Scientist: The target is a RimI-like ribosomal protein S18 acetylase from Streptomycetaceae, and the binder is an 81-residue minibinder.

Target sequence: MPYVVRRIAAEEWRELREITLEALQDSPGAFHLSYADAAARPDGHWQRQAAAEATAENGSATLTVRDEAGSWVGIAGVEPVPDVPDTVCVRSVYVAPAHRGAAGPAVDLVHATIRHARDHTDARWLTLGVNESNGRALAFYRRLGFEDTGKVIPYVRNPAERVFILGYPDFRS

Starting binder: IEELMKKIEEKLDESDYGENSKHTLTLEAEPEDEDDEDGTYDYKYYLYIYDEDGRFWGYQMVELKSKKSLEKFLKNFLNAL

Where do they meet?

Colleague: The site includes the target's His32 loop and nearby helical residues, a patch around Val81, and the strand and loop from Lys151 to Pro159. All structures and binding outcomes here are computed predictions, not experimental measurements.

Scientist: Where does the binder variant Phe73→Asn land relative to the starting design?

Colleague: Far below it in predicted binding. Phe73, in the binder's second helix, rests against target Val156. With asparagine, the binder cannot be placed reliably, so there are no new contacts to interpret.

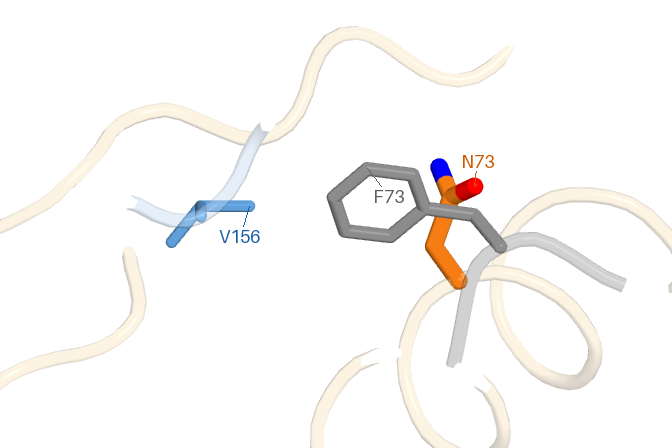
Phe73→Asn beside target Val156, with the old side chain gray, the new one orange and target residues blue. Here and below, any dashes link polar atoms that lie close in one sampled model; the description keeps to bonds found in a majority of the models.

Scientist: Does Lys65→Phe make it a weaker binder?

Colleague: No, a stronger one is predicted, and it becomes the running best. The lysine, in a binder loop, only grazes target Arg41, whereas phenylalanine lies against target Leu33, Asp37, Arg41 and His45. That broad ring contact probably outweighs the loss of binder Glu63's salt bridge to Arg41.

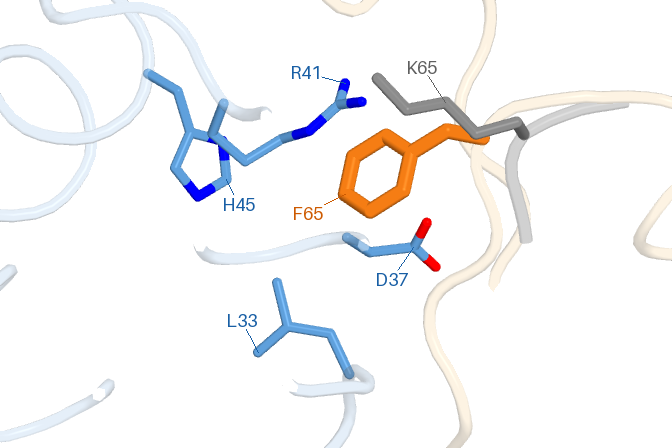
Lys65→Phe with target Leu33, Asp37, Arg41 and His45.

Scientist: With Phe65 kept, how does Tyr17→Asp alter the interaction?

Colleague: The modelled interaction is greatly diminished. This loop tyrosine touches target Val152, Ile153, Pro154 and Arg162, while aspartate finds no lasting partner. A short, charged group seems a poor substitute for a ring on this largely nonpolar surface.

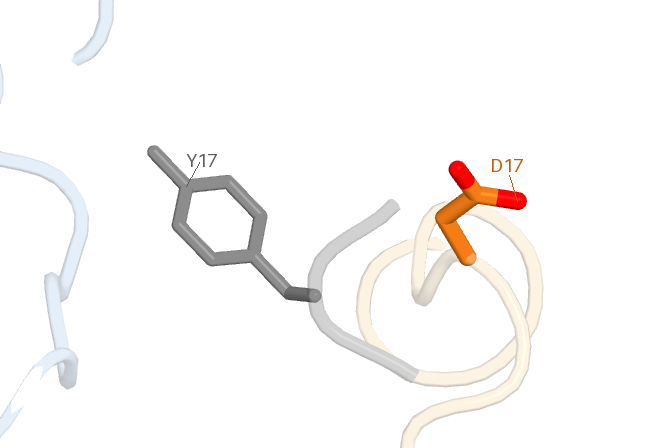
Tyr17→Asp, with the old binder laid onto the new pose.

Scientist: What consequence does Phe73→Asn have now that Phe65 is present?

Colleague: Predicted binding becomes much weaker. The ring's contact with target Val156 disappears, and asparagine makes no steady contact of its own. The failure in both backgrounds suggests that nonpolar bulk matters here, perhaps also for the binder's fold.

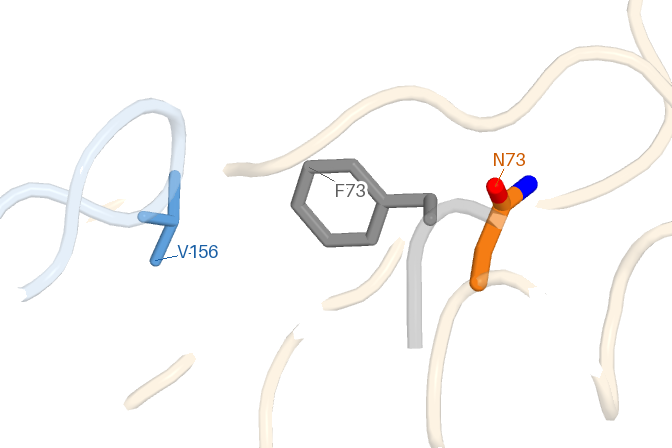
Phe73→Asn with target Val156.

Scientist: Where does Leu64→Asp land relative to the running best?

Colleague: Below it, by prediction. Leu64, on the binder's third strand, has no persistent target contact. Aspartate forms a salt bridge with target Arg41, but also approaches the like charge of target Asp37, and the binder shifts. Repulsion, or aspartate's poor fit to strands, may cancel the benefit.

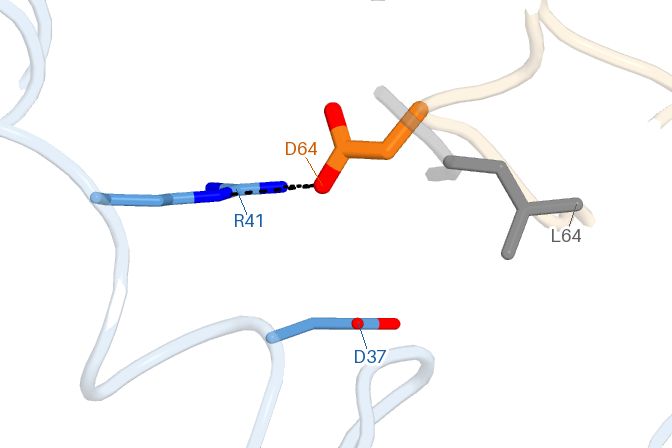
Leu64→Asp with target Asp37 and Arg41.

Scientist: Does Met61→Gln weaken binding?

Colleague: No, computed binding is about the same, and the running best keeps methionine. Both side chains reach from the third strand to lie against target His32, and glutamine adds a hydrogen bond to it. That bond may only repay the cost of taking the amide out of water.

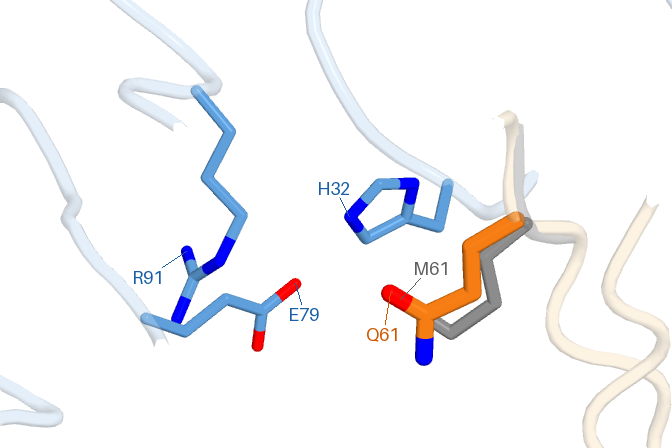
Met61→Gln with target His32, Glu79 and Arg91.

Scientist: How does Glu63→Arg/Phe77→Tyr change the interaction?

Colleague: It is predicted to be enhanced, and both replacements carry forward. On the third strand, Arg63 keeps the backbone pairing and packing with target His32, trading glutamate's additional hydrogen bond there for one to target Gln49. In the second helix, Tyr77 retains the contacts with target Val156 and Pro159, adds Arg157 and Asn158, and hydrogen-bonds to the backbone of Tyr155, presumably through its hydroxyl. Since the replacements come together, neither can take the credit alone.

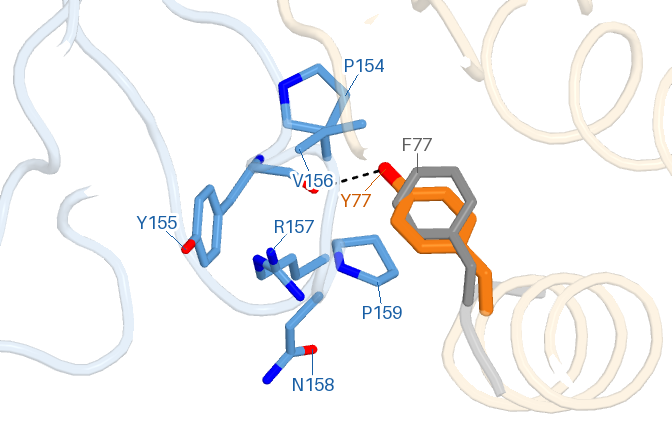
Phe77→Tyr with the target stretch from Pro154 to Pro159.

Scientist: What does Ile49→Val do to binding?

Colleague: Predicted binding becomes stronger, making this the running best. Either residue, on the second strand, contacts target Ile153. Elsewhere, binder Leu47 now meets target Val156, and binder Phe56 gains a backbone hydrogen bond with target Lys151. Trimming one carbon may let the neighbouring residues settle closer.

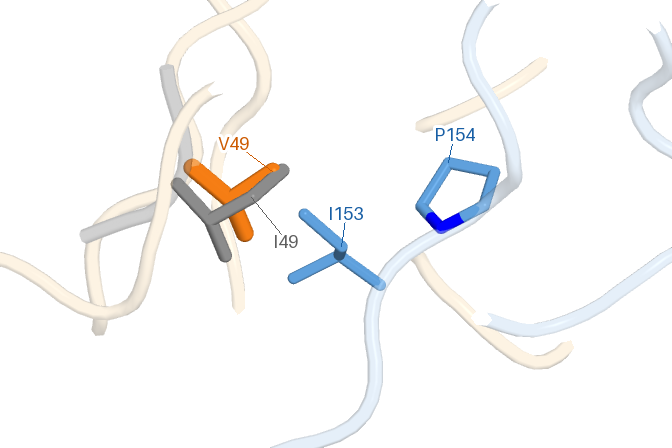
Ile49→Val with target Ile153 and Pro154.

Scientist: Where does Phe56→His/Arg63→Leu stand against that running best?

Colleague: Below it in the predictions. Binder loop residue 56 leaves target Val81 and Val84 for Trp125 and Thr149, losing its backbone bond with Lys151. Leu63 keeps the backbone pairing with target His32 and packs against Leu33 instead, but cannot hydrogen-bond to Gln49. Either replacement could be responsible.

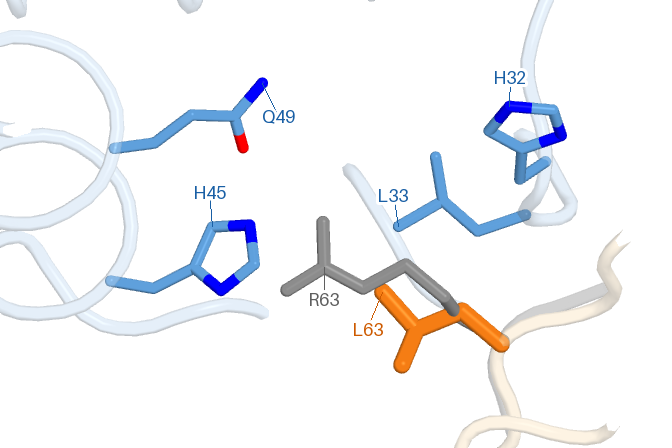
Arg63→Leu with target His32, Leu33, His45 and Gln49.

Scientist: Does Phe65→Leu give a weaker binder?

Colleague: Yes, it is predicted to be weaker. Leucine still touches target Asp37 and Arg41, adding a backbone hydrogen bond with Asp37, but no longer reaches Leu33 or His45. Being nonpolar is apparently not enough, and the ring's breadth seems to matter.

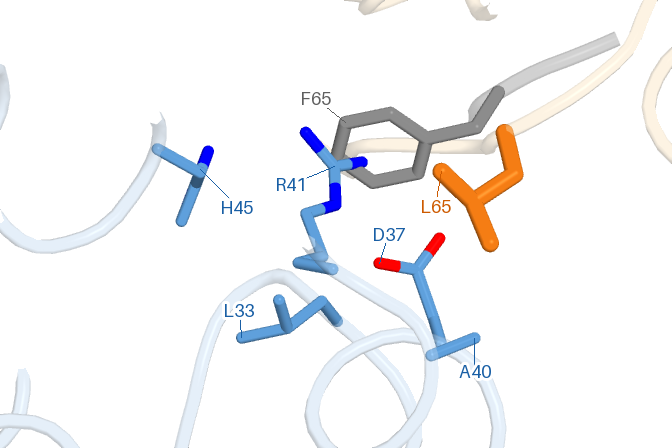
Phe65→Leu with target Leu33, Asp37, Ala40, Arg41 and His45.

Scientist: How does Gly58→Ser affect the interaction?

Colleague: The computed interaction is sharply diminished. This third-strand glycine just brushes target Ile153 and Ile165. Serine makes similarly faint contact with those and Lys151, but the binder moves, and its His23 loses target Pro154. There may be too little room for even a small side chain.

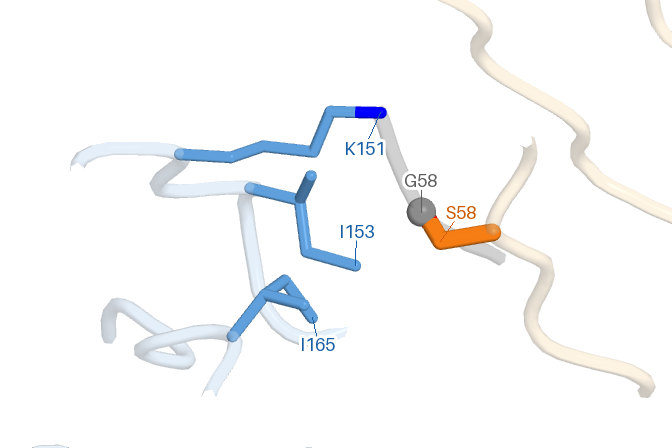
Gly58→Ser with target Lys151, Ile153 and Ile165.

Scientist: What follows from Val62→Ala?

Colleague: Binding is expected to become weaker. Valine, also on the third strand, only skims target His32, Val156 and Arg157, while alanine actually packs against Val156, so these contacts don't explain the result. Valine's greater preference for strands is one possibility.

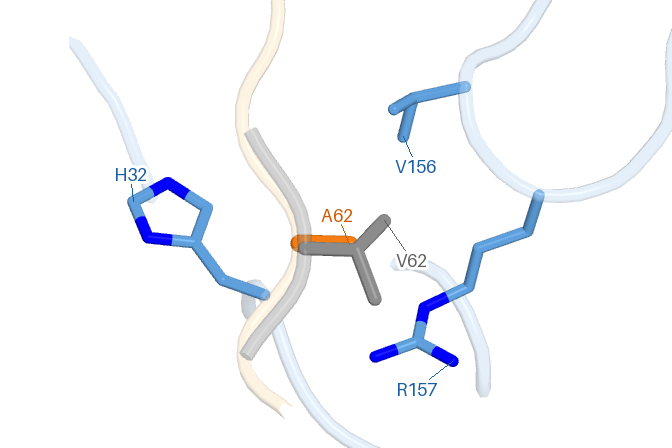
Val62→Ala with target His32, Val156 and Arg157.

Scientist: Where does Arg63→Asp/Leu64→Phe land?

Colleague: Below the running best in predicted binding. Asp63 keeps the backbone pairing with target His32 and adds another hydrogen bond to it, but loses target Gln49. Phe64 only grazes target Asp37, as leucine does, along with Arg41. Binder Phe65 also loses target Leu33. The effects of the two replacements cannot be separated.

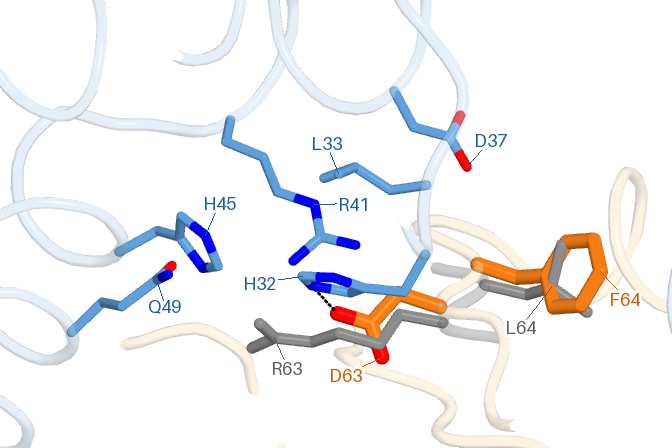
Arg63→Asp/Leu64→Phe with target His32, Leu33, Asp37, Arg41, His45 and Gln49.

Scientist: Is the binder weaker with Gln60→Asp?

Colleague: Yes, as modelled. From the third strand, glutamine lies against target Ile153, Tyr155 and Val156 and hydrogen-bonds to the backbone of Pro154 and Val156. Aspartate keeps the Val156 packing and gains a salt bridge with target Arg91, but loses the rest. The longer amide, which can both donate and accept hydrogen bonds, seems better matched to that backbone.

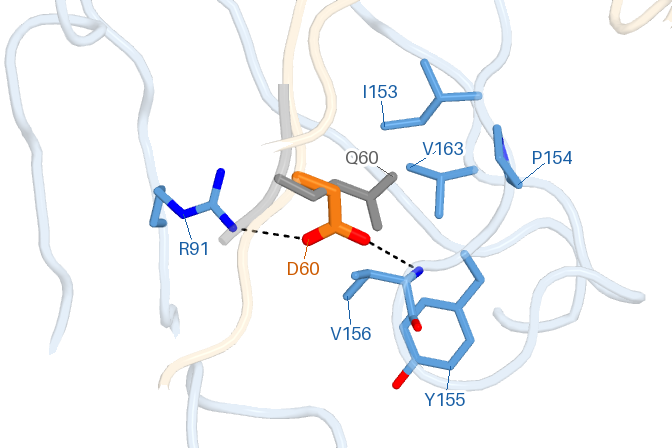
Gln60→Asp with target Arg91, Ile153, Pro154, Tyr155, Val156 and Val163.

Scientist: How does His23→Gly alter the interaction?

Colleague: It is greatly diminished in the prediction. His23, on the binder's first strand, sits against target Pro154, and glycine holds no contact. The links from binder Leu47 to target Val156 and from binder Phe56 to target Lys151 also disappear. Besides removing a ring, glycine may loosen the sheet.

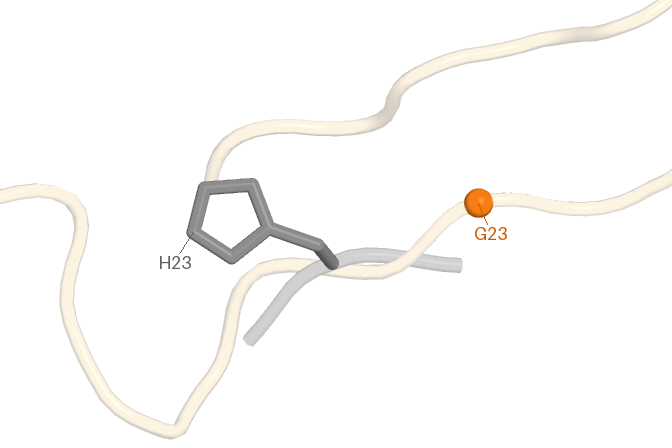
His23→Gly, with the old binder superimposed on the new pose.

Scientist: What consequence does Gly58→Arg have?

Colleague: Predicted binding becomes far weaker. Where glycine hardly meets the target, arginine presses against its Leu128, Ile153 and Ile165. However, binder His23, Tyr46 and Leu47 lose their contacts with target Pro154, Pro82 and Val156, respectively. As with serine, a side chain here probably disturbs the surrounding fit.

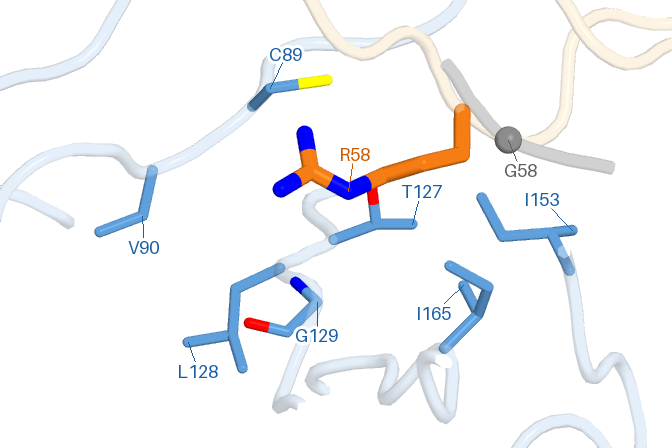
Gly58→Arg with target residues including Leu128, Ile153 and Ile165.

Scientist: Which design is best overall?

Colleague: The one carrying Ile49→Val/Glu63→Arg/Lys65→Phe/Phe77→Tyr. Its predicted binding is far better than the starting design's, and its interface is modelled with confidence.

Final sequence: IEELMKKIEEKLDESDYGENSKHTLTLEAEPEDEDDEDGTYDYKYYLYVYDEDGRFWGYQMVRLFSKKSLEKFLKNYLNAL

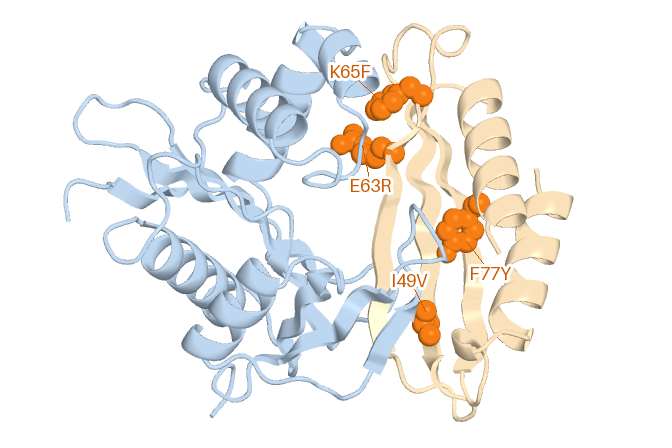
The whole final complex, with the target pale blue, the binder pale orange and side chains that differ from the start as orange spheres.

Scientist: So what does this target want from a binder?

Colleague: The predictions favor close coverage of the target stretch from Ile153 to Pro159. The binder supplies rings at Tyr17, His23 and Phe73, a compact valine at 49, and an amide at Gln60 that bonds to the target backbone. Near target His32 and the adjacent helical residues, they favor an aromatic ring at binder position 65, while 61 accepts methionine or glutamine. Binder Arg63 and Tyr77, each combining packing with hydrogen bonding, are supported as a pair.

They also favor keeping Gly58 and Val62 in the binder's third strand. The things to avoid are a side chain at 58, small replacements for the interface rings, and aspartate at 60 or 64, where a new salt bridge still comes with weaker predicted binding.